Engineer: The target is a bacterial carrier domain-containing protein: MTEQDILTAVQDIFRDNFDDDTLVITRETCADDIEDWDSLEQINLLTAIEKKFNIKFKLSDVRGLKDVGDLLDLVARMV

The starting antibody Fv is: VH: QVQLVQSGAEVKKPGASVKVSCKAFGYTFTDYSIHWVRQAPGQGLEWVGWIQPDSGGTNYAQKFQGRVTMTRDTSISTAYMELSRLRSDDTAVYYCARDSNVHFLDARLDYWGQGTMVTVSS VL: DIQMTQSPSSVSASVGDRVTIACRASQSIGSQLNWYQQRPGKAPQLLIYAASTLQSGVPSRFSGSGSGTDFTLTINSLQPEDFATYYCQQFNHSLWTFGGGTKLEIK

Analyst: All structures and binding changes here are computational predictions, not laboratory measurements.

Engineer: Numbering each chain sequentially, with H: for heavy, L: for light and no prefix for the target, what does L:Gly30→Glu do?

Analyst: This CDR-L1 glycine only grazes Leu40. The calculation strongly disfavors the mutant, and no reliable binding pose emerges. A charged side chain may be hard to accommodate beside that nonpolar leucine.

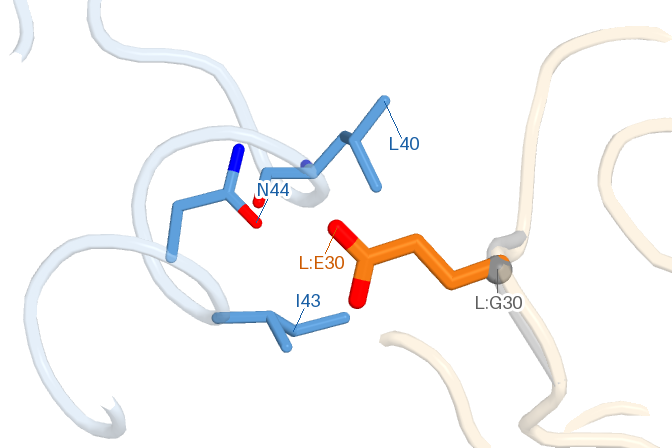
L:Gly30→Glu is overlaid on the earlier pose near Leu40, Ile43 and Asn44, with the old residue gray, the new one orange and the target's residues blue. Dashes in these pictures mark polar contacts in a single prediction; the discussion ignores those that don't recur across predictions.

Engineer: What about H:Ser33→Pro/H:His103→Val/H:Phe104→Arg?

Analyst: H:Ser33 hydrogen-bonds to Arg63. In CDR-H3, H:His103 hydrogen-bonds to Glu50 and rests against it and Lys56, while H:Phe104 sits among Ile43, Leu46, Phe57, Leu59 and Val62, its backbone bonded to that of Phe57. This mutant is heavily disfavored, with no dependable pose. Arginine probably suits that hydrophobic pocket poorly, though any of the three substitutions could contribute.

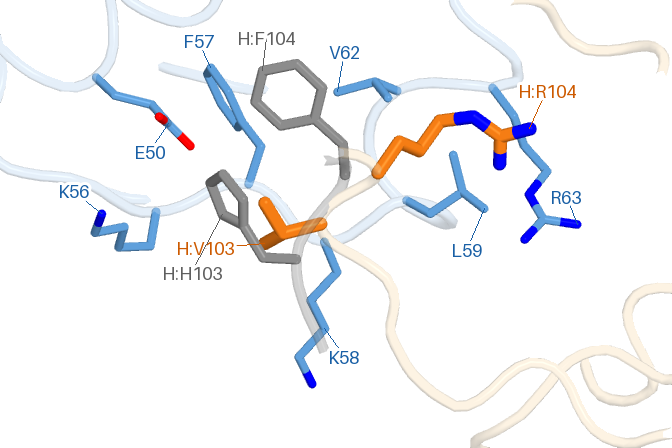
H:Phe104→Arg and H:His103→Val are overlaid on the earlier pose near Glu50, Lys56, Phe57 and Leu59.

Engineer: And H:Asp99→Arg/L:Asn92→Tyr?

Analyst: H:Asp99 in CDR-H3 forms a salt bridge with Arg63, and L:Asn92 in CDR-L3 brushes Ser39, Leu40 and Ile43. The pair is sharply disfavored and cannot be placed with confidence. An arginine facing Arg63 would plausibly turn attraction into repulsion.

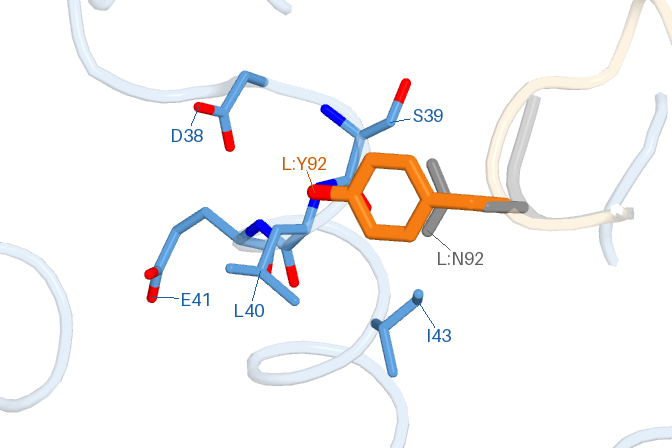
L:Asn92→Tyr is superimposed on the earlier pose beside Ser39, Leu40 and Ile43.

Engineer: How does H:Asp99→Thr/L:Asn92→Tyr compare?

Analyst: The same salt bridge and light contacts are at stake. Again the calculation strongly disfavors the mutant, leaving its pose uncertain. Threonine is neutral, so repulsion cannot explain both results. Losing the aspartate, adding the bulky tyrosine, or both may be responsible.

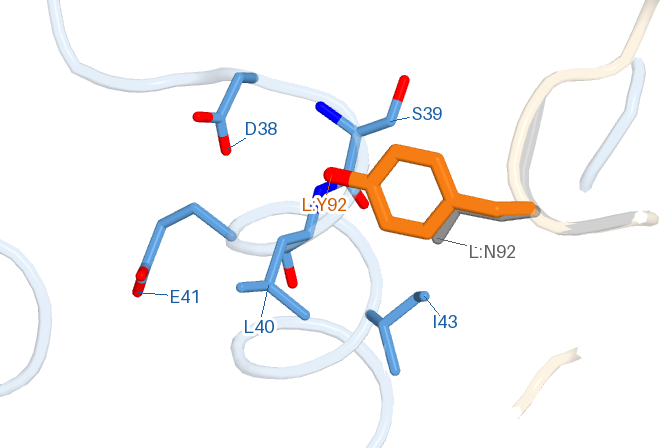
This mutant's L:Asn92→Tyr is laid onto the earlier pose near Ser39, Leu40 and Ile43.

Engineer: What happens with H:His103→Gly alone?

Analyst: That removes the ring that bonds to Glu50 and leans on Lys56. It is disfavored by a wide margin, with no reliable pose. The histidine's contacts probably matter, and glycine may also loosen CDR-H3.

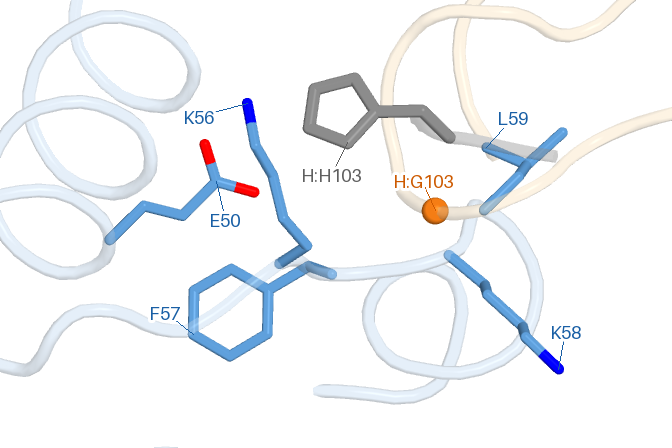
H:His103→Gly is overlaid on the earlier pose near Glu50, Lys56 and Phe57.

Engineer: What of L:Gly30→Asn/L:Asn92→Met/L:His93→Thr?

Analyst: All three make only glancing contact: L:Gly30 with Leu40, L:Asn92 with Ser39, Leu40 and Ile43, and L:His93 with Ser39. The calculation favors this mutant, which becomes the running best. L:Met92 settles against Ser39, Leu40 and Ile43, while L:Asn30 and L:Thr93 stay peripheral. Elsewhere, H:His35 gains a hydrogen bond to Arg63, and L:Gln32 eases off Ile43. Flexible, nonpolar methionine likely suits this helix face, but its share of the gain is not isolated.

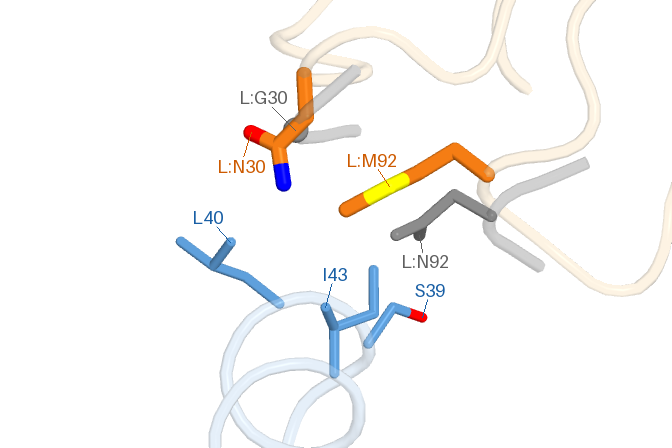
L:Asn92→Met and L:Gly30→Asn appear with Ser39, Leu40 and Ile43.

Engineer: On that background, what does H:Leu105→Val/L:Gln32→Trp do?

Analyst: H:Leu105 in CDR-H3 lies against Ile43, which L:Gln32 in CDR-L1 now just reaches. The combination is strongly disfavored and yields no trustworthy pose. Valine may be too short to cover Ile43, or tryptophan too large to fit beside it.

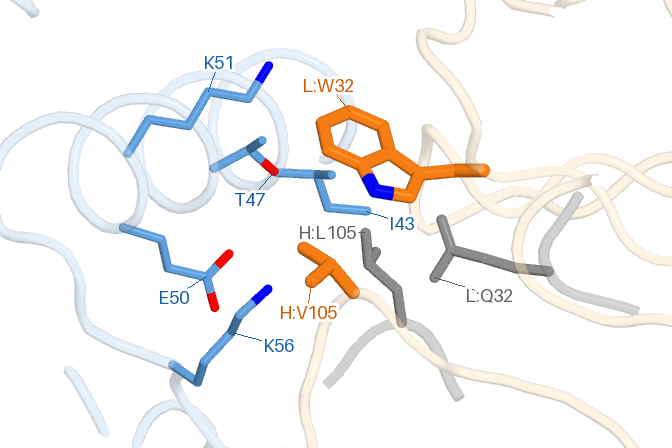
H:Leu105→Val/L:Gln32→Trp is shown with Ile43, Thr47 and Glu50.

Engineer: And H:Gln52→Arg/H:His103→Lys/H:Phe104→Arg?

Analyst: H:Gln52 in CDR-H2 rests on Arg63, H:His103 meets Glu50 and Lys56, and H:Phe104 fills the hydrophobic pocket. This mutant is heavily disfavored, its placement unresolved. Added positive charge near Lys56, Lys58 and Arg63 is a plausible cause, as is losing the phenyl ring.

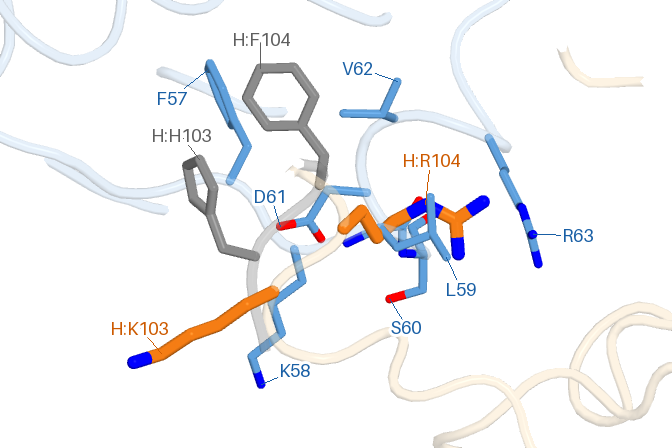
H:Phe104→Arg and H:His103→Lys are laid onto the earlier pose near Phe57, Lys58, Leu59 and Arg63.

Engineer: How does L:Gln32→Phe fare by itself?

Analyst: The glutamine only skims Ile43. The calculation strongly disfavors phenylalanine here and gives no dependable pose. Together with the tryptophan mutant, this suggests that the site has too little room for an aromatic ring.

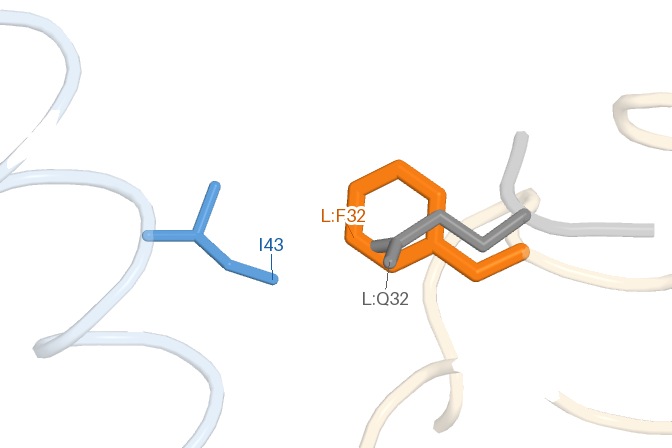
L:Gln32→Phe is shown beside Ile43.

Engineer: What about H:Asp99→Leu/H:Asn101→Phe?

Analyst: H:Asp99 pairs with Arg63. Nearby in CDR-H3, H:Asn101 lies against Lys58 and hydrogen-bonds to the Ser60 side chain and the backbone of Leu59 and Ser60. The mutant is sharply disfavored, without a reliable pose. Nonpolar side chains cannot supply those polar bonds, which may explain the loss.

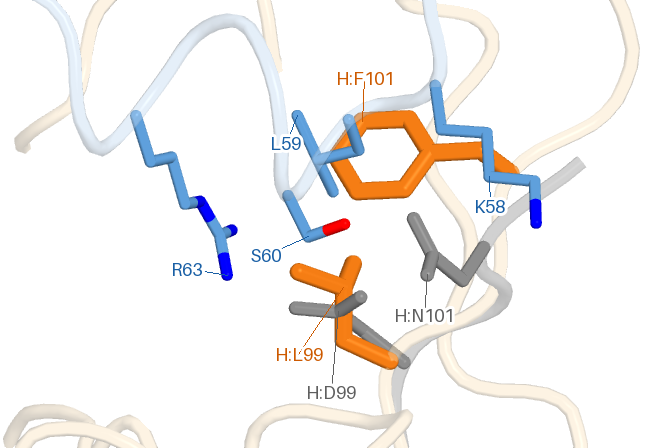
H:Asp99→Leu/H:Asn101→Phe is overlaid on the earlier pose near Lys58, Leu59, Ser60 and Arg63.

Engineer: And H:Trp50→Tyr/L:Gln32→Leu?

Analyst: H:Trp50 in CDR-H2 lies against Arg63, and L:Gln32 grazes Ile43. This pair is strongly favored and becomes the running best. H:Tyr50 keeps the Arg63 contact, and L:Leu32 now presses against Ile43. Leucine may offer nonpolar surface without a ring's rigid bulk, although the tyrosine could also account for the gain.

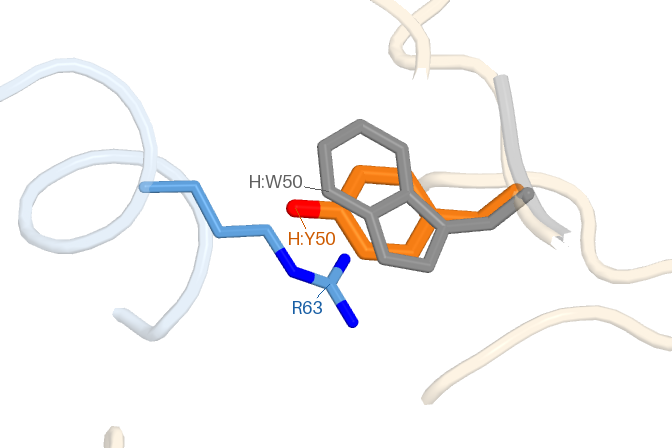
H:Trp50→Tyr is shown beside Arg63.

Engineer: From there, what does H:His35→Asp do?

Analyst: This CDR-H1 histidine now has only marginal contact with Arg63. Aspartate is favored by the calculation and joins the running best. H:Asp35 takes over the Arg63 salt bridge from H:Asp99, which rests on Leu59 instead. H:Gln52 gains a hydrogen bond to the Ser60 backbone and H:Val102 a backbone-to-backbone bond with Leu59, while H:Asn101 loses its bonds to both backbones. The benefit may come from a better-placed charge or from this wider rearrangement.

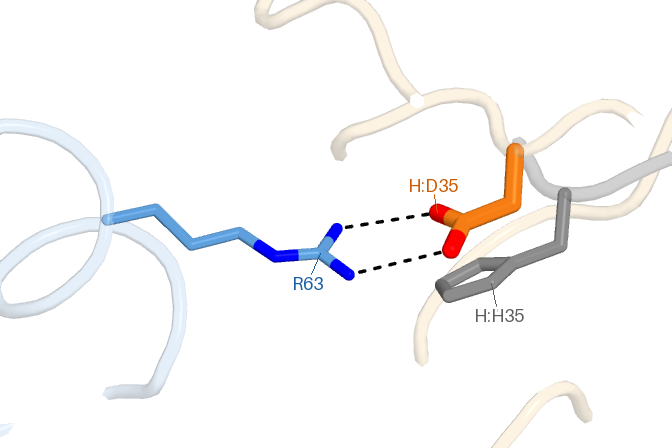
H:His35→Asp appears with Arg63.

Engineer: What happens with H:Tyr50→Glu?

Analyst: The tyrosine ring flanks Arg63. Its replacement is strongly disfavored, even though glutamate keeps contact and forms a salt bridge there. H:Asp99 also regains its bridge, but leaves Leu59; H:Val102 loses its backbone bond, and H:Gln52 shifts its packing from Arg63 to Ser60. Another acid may crowd negative charge around an arginine that already has a partner.

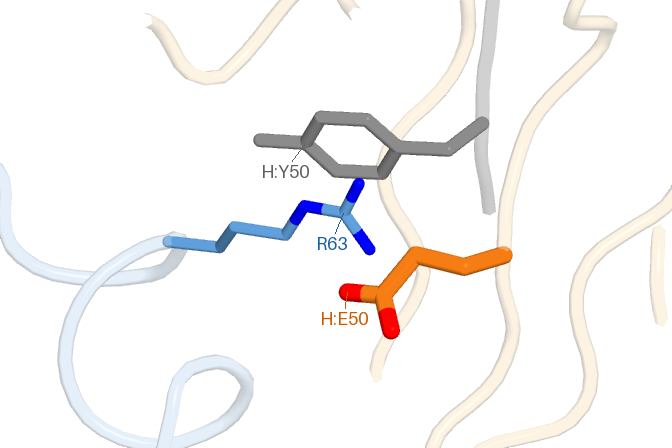
H:Tyr50→Glu is shown next to Arg63.

Engineer: And H:Tyr50→Asp/H:Asn101→Leu?

Analyst: H:Tyr50 rests on Arg63, and H:Asn101 hydrogen-bonds to Ser60. The calculation disfavors this mutant by a large margin. H:Asp50 bridges to Arg63, but H:Leu101 merely brushes Lys58 and Ser60, and the same Leu59 contacts disappear. An extra salt bridge again seems a poor trade for the ring, though the lost Ser60 bond may contribute.

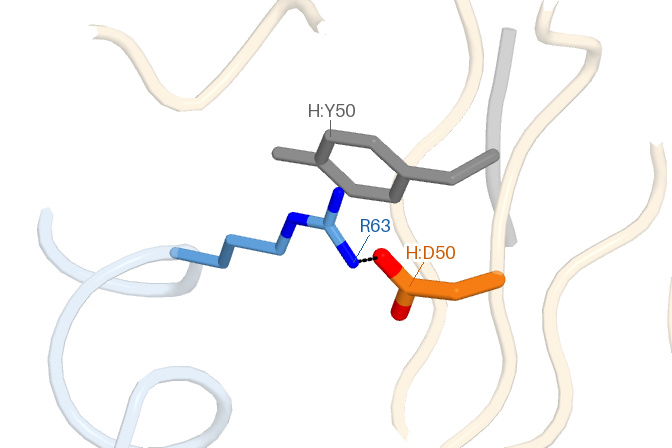
H:Tyr50→Asp appears beside Arg63.

Engineer: How about H:Asp99→Tyr?

Analyst: In the running best, this aspartate sits against Leu59. Tyrosine is heavily disfavored. It reaches Leu59, Ser60 and Arg63 and hydrogen-bonds to the Ser60 backbone, while H:Gln52 loses its packing with Arg63 and H:Val102 its bond to Leu59. The ring may displace its neighbors, but the contacts do not clearly explain so large a drop.

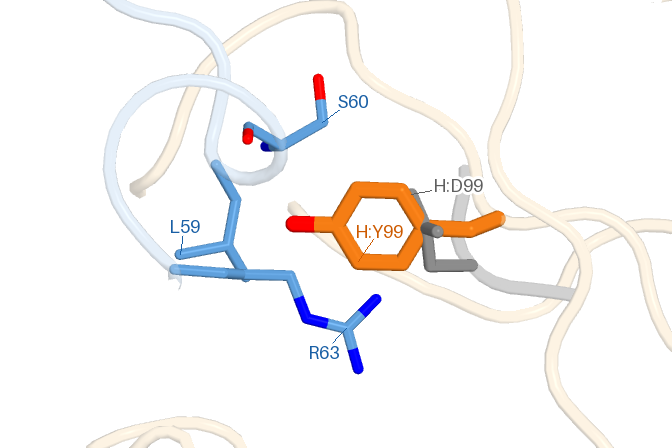
H:Asp99→Tyr is shown with Leu59, Ser60 and Arg63.

Engineer: What does H:Asp35→His/H:Phe104→Arg do?

Analyst: H:Asp35 holds the Arg63 salt bridge, and H:Phe104 nestles among Ile43, Leu46, Phe57 and Val62. The pair is strongly disfavored, with no credible pose. It reverses a favored substitution and puts charge in a nonpolar pocket, so both changes probably cost something.

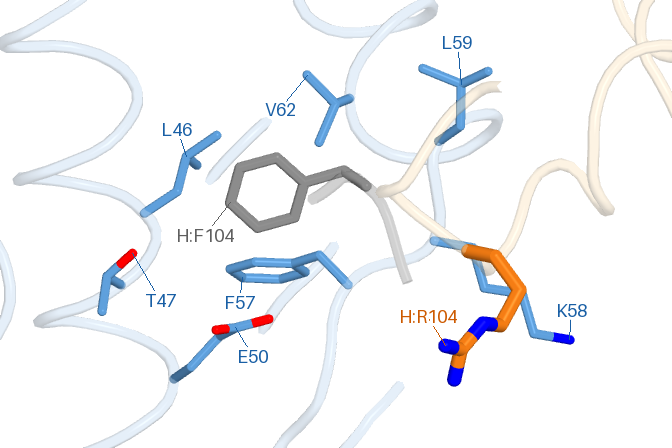
H:Phe104→Arg is superimposed on the earlier pose near Leu46, Phe57 and Val62.

Engineer: And H:Phe104→Arg alone?

Analyst: The phenylalanine makes those same pocket contacts, plus its backbone bond to Phe57. The calculation sharply disfavors this mutant too, and the pose is unreliable. The substitution is thus damaging by itself, presumably because arginine's charge is costly to bury where the ring sits.

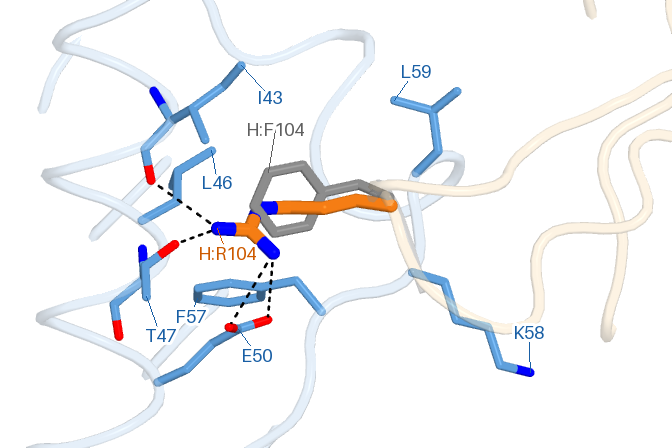
H:Phe104→Arg appears with Ile43, Leu46, Glu50 and Phe57.

Engineer: Which design ranks highest overall?

Analyst: The one carrying H:His35→Asp/H:Trp50→Tyr/L:Gly30→Asn/L:Gln32→Leu/L:Asn92→Met/L:His93→Thr. It is strongly favored over the start, and its interface is predicted with confidence.

Its sequence is: VH: QVQLVQSGAEVKKPGASVKVSCKAFGYTFTDYSIDWVRQAPGQGLEWVGYIQPDSGGTNYAQKFQGRVTMTRDTSISTAYMELSRLRSDDTAVYYCARDSNVHFLDARLDYWGQGTMVTVSS VL: DIQMTQSPSSVSASVGDRVTIACRASQSINSLLNWYQQRPGKAPQLLIYAASTLQSGVPSRFSGSGSGTDFTLTINSLQPEDFATYYCQQFMTSLWTFGGGTKLEIK

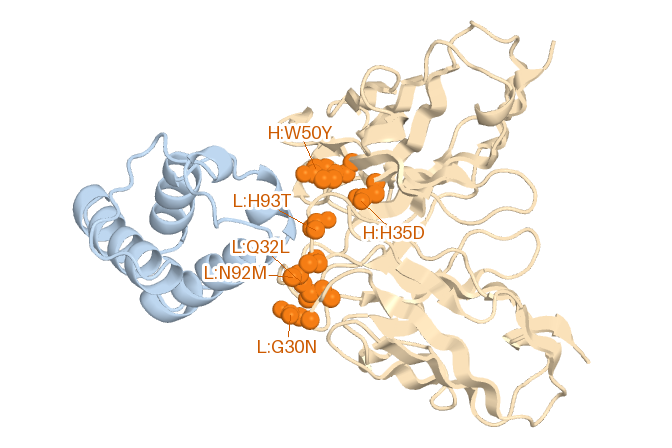
The whole final complex shows the target in pale blue, the binder in pale orange and the side chains that differ from the start as orange spheres.

Engineer: What does this target want from a binder?

Analyst: The predictions favor nonpolar cover for its hydrophobic surface: H:Phe104 in the pocket of Ile43, Leu46, Phe57 and Val62, H:Leu105 and L:Met92 around Ile43, and H:Ala107 and L:Trp96 on Leu59. Leucine at L:32 belongs to a favored pair, though it is not among the final design's main contacts.

At Arg63, they favor one well-placed salt bridge, from H:Asp35, with aromatic H:Tyr50 and polar H:Gln52 alongside. They also favor keeping H:His103 on Glu50, H:Asn101 on Ser60, a compact aspartate at H:99, and the backbone bonds from CDR-H3 to Phe57 and Leu59.

They disfavor arginine at H:104, glycine at H:103, an acid at H:50, glutamate at L:30, and aromatic bulk at L:32 or H:99. An added salt bridge or a wider set of contacts does not by itself improve predicted binding.